The target was a response regulator receiver domain-containing protein from Pelagibacterium.

Target sequence: MDVSAGMLAGKRVLVVEDEVMIAYDVAASLTEAGALVVGPCTTVEQAYTVAQTEEIDVALLDVDVAGREVFPVAEVLDRRRIAFMFYTGRPQRERLTADFAHAPVCTKPVRLETLVEALAVLARVPA

Starting antibody Fv, numbered sequentially along each chain: VH: QVQLQQWGAGLLKPSETLSLTCGVYGESLSGYIWSWVRQPPGKRLEWIGEIRYRRNPLYHPSLKSRVTISLDMSKNQFSLNLTSVTAADTAVYFCARGGLLEGLGFHPWGQGTLVTVSS VL: DIQMTQSPSFVSASVGDRVTITCRASQGIGSMFAWYQQKPGKAPKLVIYAADKLQSGVPSRFSGSGSGTEFTLTISSLQPEDFATYYCQHFYLTTSFGQGTKLEIK

Here is the predicted structure of the unmutated complex.
């Protein structure tokens, strides 16, 4: 792993993304940084169940997941005090600024190293 | 335009507690990392610790036993307490804003507060 | 802890000179890296963030490069207001600063 190796060592990272190539690239980069990837989850229903039950240190959420908005998943993560960020092609959504101003929003596309670094910052202290 | 203003007592005796406050104007505390940094006279910048909304603070290991950093969301302020001070704690203390994304660097900074611990 | 080592510790230079300052990290830190300028009696001022991105309001004669363990700050044509102390900083897991490089007029 390049300069990002070890940044997420031992961290459990939830990925919610329905685009197969994006999900694979993100998961590979996270794994190379030492993360234990939870998912990738490709539907809001799958992600909702996982967010309620699994051990998660930090999460990466696409806003639009298989035709549904991810916000119910973000609400579960907030209640559990699990840090998360959004990675989306459509960042201009009222819910992001109204209800989730405390979560960073990253507009697709960015370099995968940028995502790994952001997730590492979010995960660097426990709830 | 975001501004940080800091205040607190600048002259302490050994064993007292240093207490500084940083007020944040022009934006909310959520969404950023809020840090304290100090600089002993003529020496390098030394990171003390940081805090983020709804997260436990993170402290430099050498100071962890004596330092507390807190947020006050209602006043849009964050604070530093450092207990049991000695002459080695004499420094200019700065608050600073760090980012979670492309703003990893600290910007802006507070104006600085010289804290002198007399012997 | 990650140690940040700057070189040189001291530079004596003239207006118009090209100056390069180096910072090395004791282990890889990606691009989680920044440069600051500090003048006496003032707070540090962010110059470069994310290793190579110029902070808003900073003159284009400043540039940063590097990733991993070795990073550089370059001033392409030194101006009188650039005489200051420069610090590097990493953000990998925790954060810490280099020891500084003092840039003085020759």
């Amino acid at each position: 792993m390049d300069v990002s190796a070890g940044m997420l060592a031992g961290k459990r990272v939830l990925v919610v993304e329905d685009e197969v190539m994006i999900a694979y690239d993100v998961a590979a980069s996270l794994t190379e940084a030492g993360a234990l990837v939870v998912g990738p989850c490709t539907t809001v229903e799958q992600a909702y169940t996982v967010a309620q039950t699994e051990e998660i240190d930090v999460a990466l959420l696409d806003v639009d997941v298989a035709g549904r908005e991810v916000f119910p998943v973000a609400e579960v993560l907030d209640r559990r005090r699990i840090a998360f960020m959004f990675y989306t092609g459509r960042p201009q959504r009222e819910r992001l600024t109204a209800d989730f101003a405390h979560a960073p929003v990253c507009t697709k596309p960015v370099r995968l190293e940028t995502l790994v670094e952001a997730l590492a910052v979010l995960a660097r202290v426990p709830a | 335009q975001v501004q940080l203003q800091q205040w607190g007592a600048g002259l302490l005796k050994p064993s007292e507690t240093l207490s500084l406050t940083c007020g944040v104007y022009g934006e909310s505390l959520s969404g950023y990392i809020w840090s304290w940094v100090r600089q002993p006279p003529g020496k390098r910048l030394e990171w003390i610790g940081e805090i983020r909304y709804r997260r436990n603070p993170l402290y430099h290991p050498s100071l962890k036993s004596r330092v507390t950093i807190s947020l006050d969301m209602s006043k849009n302020q964050f604070s530093l307490n450092l207990t049991s001070v000695t002459a080695a704690d004499t420094a200019v203390y700065f608050c600073a804003r760090g980012g979670l994304l492309e703003g990893l660097g600290f910007h802006p900074w507070g104006q600085g507060t010289l804290v002198t611990v007399s012997s | 802890d990650i140690q940040m080592t700057q070189s040189p510790s001291f530079v004596s230079a003239s207006v118009g000179d090209r100056v390069t300052i180096t910072c090395r990290a004791s282990q890889g830190i990606g691009s989680m890296f920044a440069w600051y300028q500090q003048k006496p009696g003032k707070a540090p001022k962010l110059v470069i963030y994310a290793a190579d991105k110029l902070q808003s309001g900073v003159p284009s004669r400043f540039s940063g490069s590097g990733s991993g363990t070795e990073f550089t700050l370059t001033i392409s044509s030194l101006q009188p207001e650039d005489f200051a102390t420069y610090y590097c900083q990493h953000f990998y897991l925790t954060t810490s600063f280099g020891q500084g490089t003092k840039l003085e007029i020759k």

Every structure described here, and every rise or fall in affinity, was computed rather than measured.

## Heavy L104F

With the starting design as the baseline, heavy L104F raised predicted affinity for the target. In CDR-H3, Leu104 had only grazed target Val121, whereas phenylalanine packed against both Val121 and Glu117. The larger ring probably covered a stretch of helix that leucine could hardly reach. This variant became the template, the best design so far and the basis for further mutation.

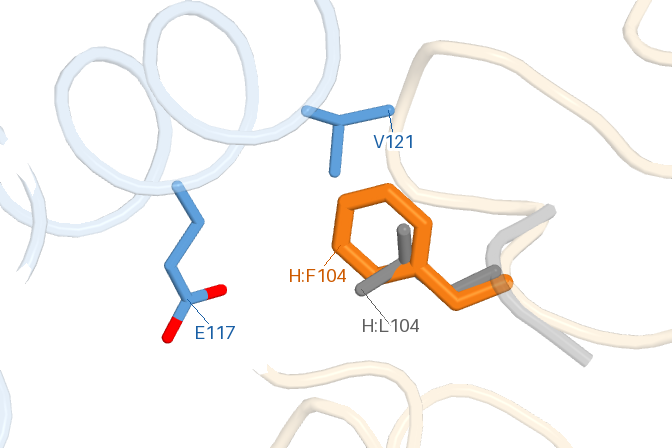
Heavy L104F beside target Glu117 and Val121, with the old side chain gray, the new one orange and target residues blue. Dashes in these pictures mark polar contacts in a single prediction; the text goes by what most predictions agree on, which may be fewer bonds.

## Heavy R55Y and light L93E

The sequence containing heavy R55Y and light L93E was predicted to bind more tightly. In CDR-H2, Arg55 had hydrogen-bonded to the backbone of target Arg81 and Val125 and touched Ala127. Tyrosine instead lay against Arg81, Ala83 and Val125, a largely nonpolar surface suited to a ring. In CDR-L3, Leu93 had brushed target Met7 and Arg124, while Glu93 hydrogen-bonded to Arg124 through its own backbone. Either mutation could have driven the gain, and both entered the template.

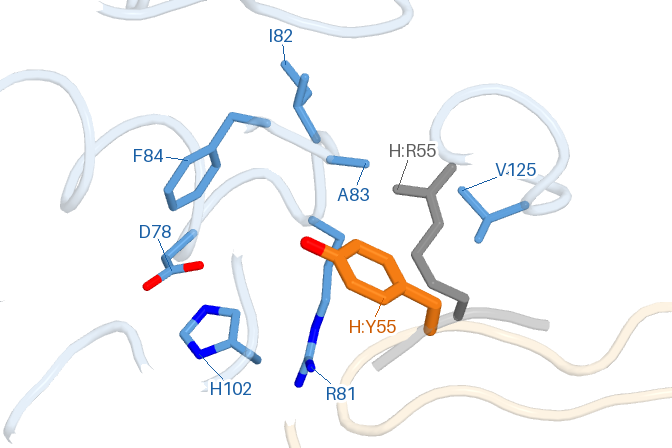
Heavy R55Y among target residues including Arg81, Ala83 and Val125.

## Heavy Y55G

What heavy Y55G produced was much weaker modelled binding. Glycine kept only a faint contact with target Arg81, giving up the packing on Ala83 and Val125. Neighboring heavy Arg54 also lost its hydrogen bonds to target Asp78 and Arg81. Removing the ring probably both uncovered the patch and loosened the loop. Tyr55 stayed.

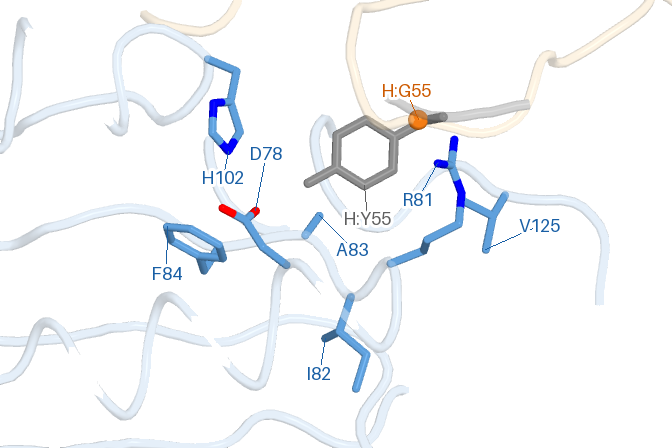
Heavy Y55G near target Arg81, Ala83 and Val125.

## Heavy P57D/L100V

Relative to the template, heavy P57D/L100V lowered computed affinity. In CDR-H3, Val100 kept leucine's contacts with target Pro104 and Leu122 and added Ala118 and Val121. In CDR-H2, Asp57 skimmed target Pro126 just as proline had, but heavy Arg54 lost hydrogen bonds to target Asp78 and Arg81. Losing proline may have unsettled that loop, though the two effects could not be separated. Neither mutation was kept.

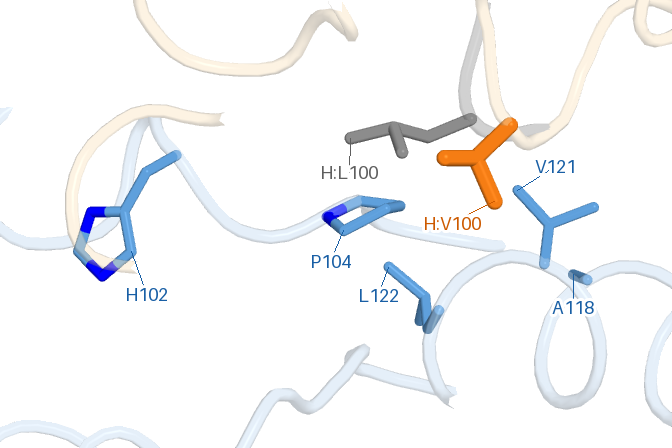
Heavy L100V beside target Pro104, Ala118, Val121 and Leu122.

## Heavy R54E

The variant carrying heavy R54E was predicted to bind far more loosely. Arg54, in CDR-H2, had formed a salt bridge with target Asp78, packed against His102 and hydrogen-bonded through its backbone to Arg81. With glutamate, the complex could not be modelled reliably, so the new contacts were unknown. Repulsion from Asp78 was a plausible cause, and arginine was retained.

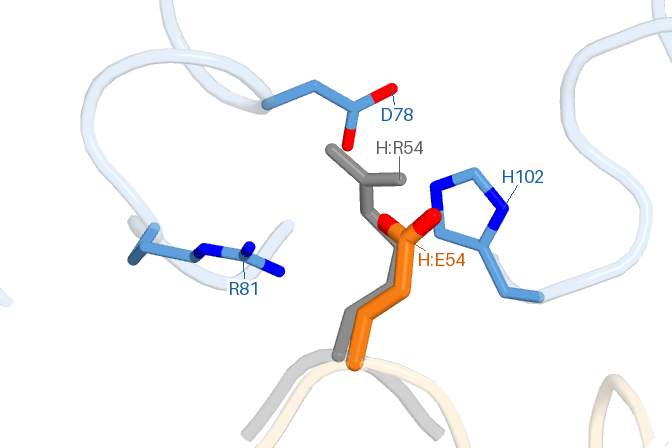
Heavy R54E with target Asp78, Arg81 and His102.

## Heavy Y55T

The result of heavy Y55T was weaker predicted binding, though the drop was smaller than with glycine. Threonine scarcely reached target Arg81 and seemed too short to span Ala83 and Val125 as tyrosine had. A new hydrogen bond from heavy Lys64 to the backbone of target Ala127 did not make up the difference. The template was unchanged.

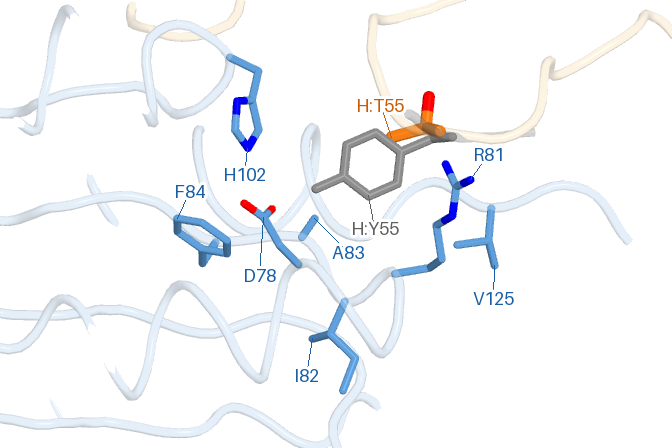
Heavy Y55T near target Arg81, Ala83 and Val125.

## Heavy L100F

Against the same template, heavy L100F reduced modelled affinity. Phenylalanine preserved leucine's packing on target Pro104 and Leu122 and reached Val121, but adjacent heavy Leu101 lost its contact with Pro104. The ring may have gained ground at its neighbor's expense, so Leu100 remained.

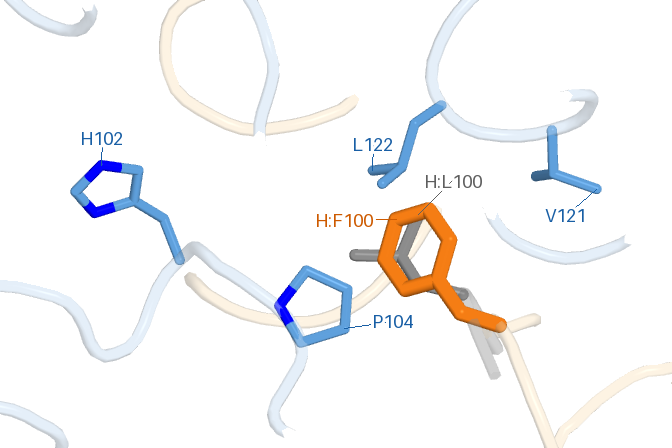
Heavy L100F beside target Pro104, Val121 and Leu122.

## Heavy R52Y

The sequence with heavy R52Y bound more tightly in the prediction. In CDR-H2, Arg52 had made only glancing contacts with target Ala83, His102, Leu122 and Val125. Tyrosine packed against His102 and Leu122 and hydrogen-bonded to the His102 backbone, while heavy Tyr55 gained contact with target Ile82. A ring with a polar tip apparently suited this partly hydrophobic site better than a flexible, charged chain.

Heavy Arg54 lost its salt bridge to target Asp78, suggesting that this pairing was dispensable once Tyr52 was present. The variant became the new template.

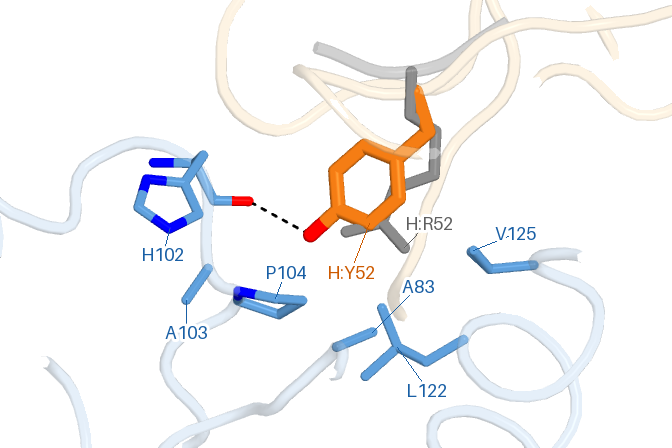
Heavy R52Y among target Ala83, His102, Leu122 and Val125.

## Heavy G31L/P57M

Heavy G31L/P57M gave much weaker computed binding. In CDR-H1, Gly31 had lightly touched target Ala101 and His102, and leucine packed on Ala103 and Pro104 instead. Met57, like proline, hardly met target Pro126. However, heavy Tyr55 lost target Val125, and heavy Asn56 lost its hold on Pro126 and Ala127. These losses lay next to position 57, hinting at a disturbed CDR-H2 without proving it. Both mutations were dropped.

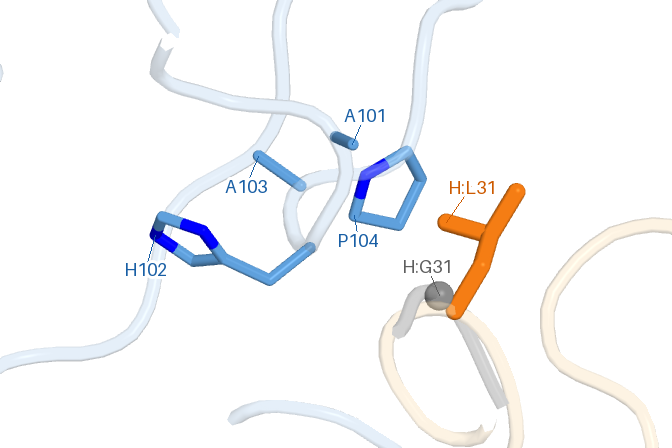
Heavy G31L beside target Ala101, His102, Ala103 and Pro104.

## Light M32W

Compared with the template, light M32W sharply lowered predicted affinity. In CDR-L1, tryptophan kept methionine's contacts with target Met7 and Glu117 and added Ala120 and Val121. Yet light Ser31 lost its hydrogen bonds to target Glu117, and light Tyr92 lost its bond to the backbone of target Gly6. The bulky indole probably pushed these partners apart where flexible methionine had fitted. Met32 was kept.

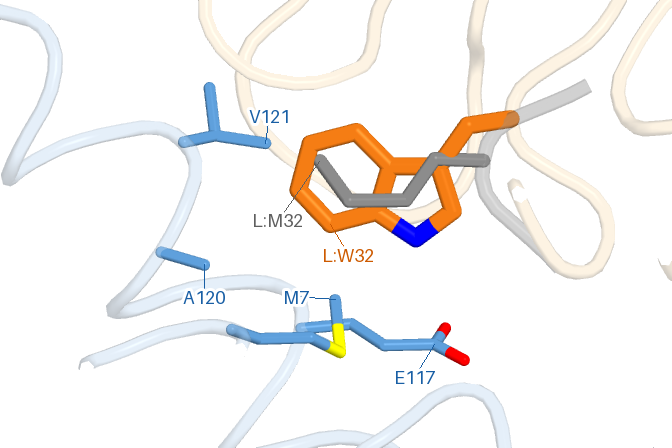
Light M32W beside target Met7, Glu117, Ala120 and Val121.

## Heavy P57E

The variant containing heavy P57E was expected to bind far more loosely. Proline's slight contact with target Pro126 gave way to no lasting contact at all. Heavy Tyr55 left target Val125 and picked up hydrogen bonds to Asp78 and His102, while heavy Asn56 released Pro126 and Ala127. Proline restricts the backbone, so its likely role was to position these neighbors. It stayed in the template.

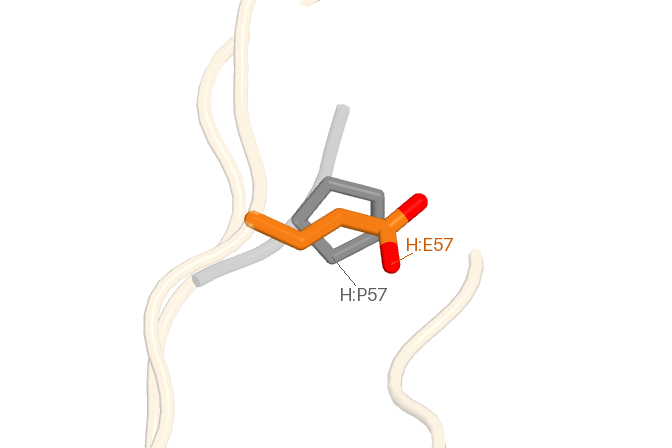
Heavy P57E, with no target residue close enough to be drawn.

## Heavy P57M

On its own, heavy P57M produced much weaker predicted binding. Methionine brushed target Val125 rather than Pro126, and heavy Tyr55 lost its packing on target Ile82, Ala83 and Val125. Charged and nonpolar replacements had now both fared badly, again pointing to loop shape. P57M alone could therefore account for the decline with G31L/P57M, leaving the effect of G31L unresolved. The template stood.

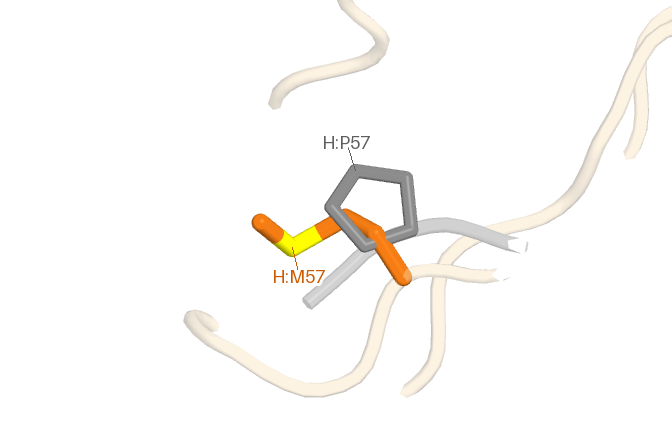
Heavy P57M, with no target residue near enough to appear.

## Heavy Y52F/Y55Q

With the template as the baseline, heavy Y52F/Y55Q greatly lowered computed affinity. No trustworthy binding geometry emerged, so only the chemistry offered clues. Phe52 lacked the hydroxyl that could bond to the backbone of target His102, and Gln55 lacked the ring that had covered target Arg81, Ile82, Ala83 and Val125. Either loss could have mattered, and both tyrosines were retained.

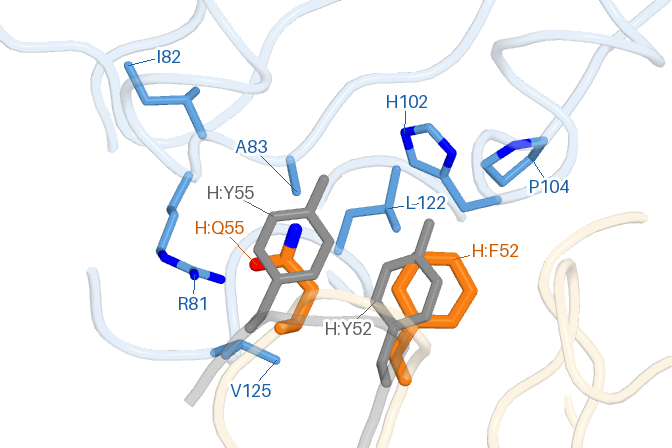
Heavy Y52F/Y55Q with target residues including Arg81, Ala83, His102, Leu122 and Val125.

## Heavy Y55W/L58H

The sequence containing heavy Y55W/L58H was modelled as binding far more loosely. Tryptophan kept all of tyrosine's packing partners, added target Asp78 and hydrogen-bonded to the backbone of target Arg81. Also in CDR-H2, Leu58 had rested on target Arg124 and Pro126, whereas histidine kept only Pro126. With contacts gained elsewhere too, the interface did not readily explain so large a drop, and neither mutation could be blamed alone. Neither was adopted.

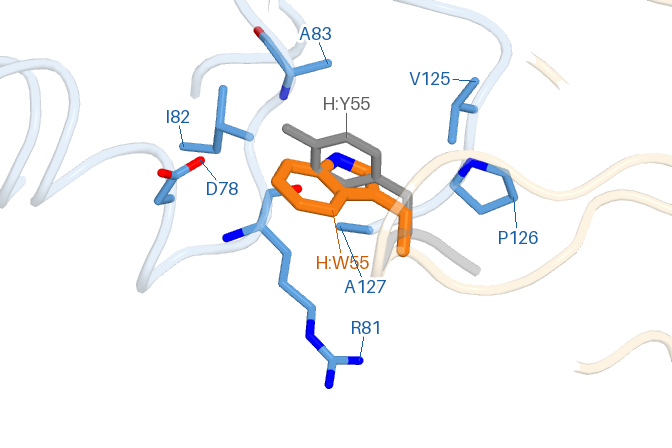
Heavy Y55W among target Asp78, Arg81, Ile82, Ala83 and Val125.

## The resulting design

The best design combined heavy R52Y/R55Y/L104F with light L93E. Its predicted binding was far stronger than that of the starting antibody, and its interface was modelled with confidence.

Final sequence: VH: QVQLQQWGAGLLKPSETLSLTCGVYGESLSGYIWSWVRQPPGKRLEWIGEIYYRYNPLYHPSLKSRVTISLDMSKNQFSLNLTSVTAADTAVYFCARGGLLEGFGFHPWGQGTLVTVSS VL: DIQMTQSPSFVSASVGDRVTITCRASQGIGSMFAWYQQKPGKAPKLVIYAADKLQSGVPSRFSGSGSGTEFTLTISSLQPEDFATYYCQHFYETTSFGQGTKLEIK

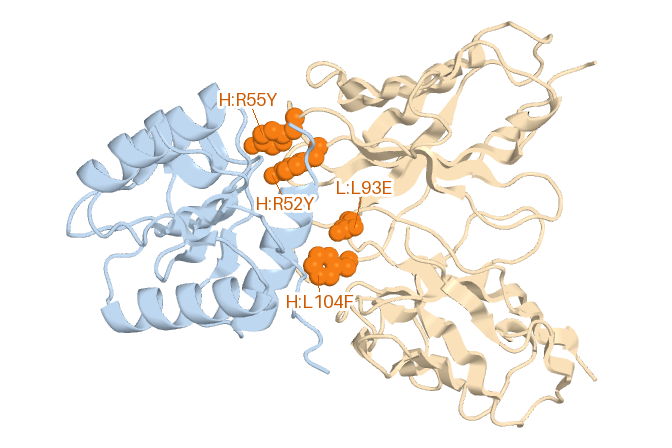
The whole final complex, with the target pale blue, the binder pale orange and side chains that differ from the start shown as orange spheres.

## What the predictions favored

The predictions favored aromatic side chains at three heavy-chain positions: Tyr52 against target His102 and Leu122, Tyr55 across Arg81 to Ala83 and Val125, and Phe104 on Glu117 and Val121. They also favored keeping heavy Pro57, apparently to hold Tyr55 and Asn56 in place, and heavy Leu100 beside Leu101 on target Pro104.

Target Arg124 was held by a salt bridge from heavy Glu50 and by backbone hydrogen bonds from light Phe91 and Glu93, although the value of the Glu93 side chain was never isolated. At light 32, slender methionine was preferred, probably because it let light Ser31 and Tyr92 bond to target Glu117 and Gly6.

The changes to avoid were small residues at heavy 55, glutamate at heavy 54, replacement of heavy Pro57, and large rings at heavy 100 or light 32. Extra bulk tended to improve predicted affinity where the old side chain made little contact, and to lower it where neighbors lost their own contacts.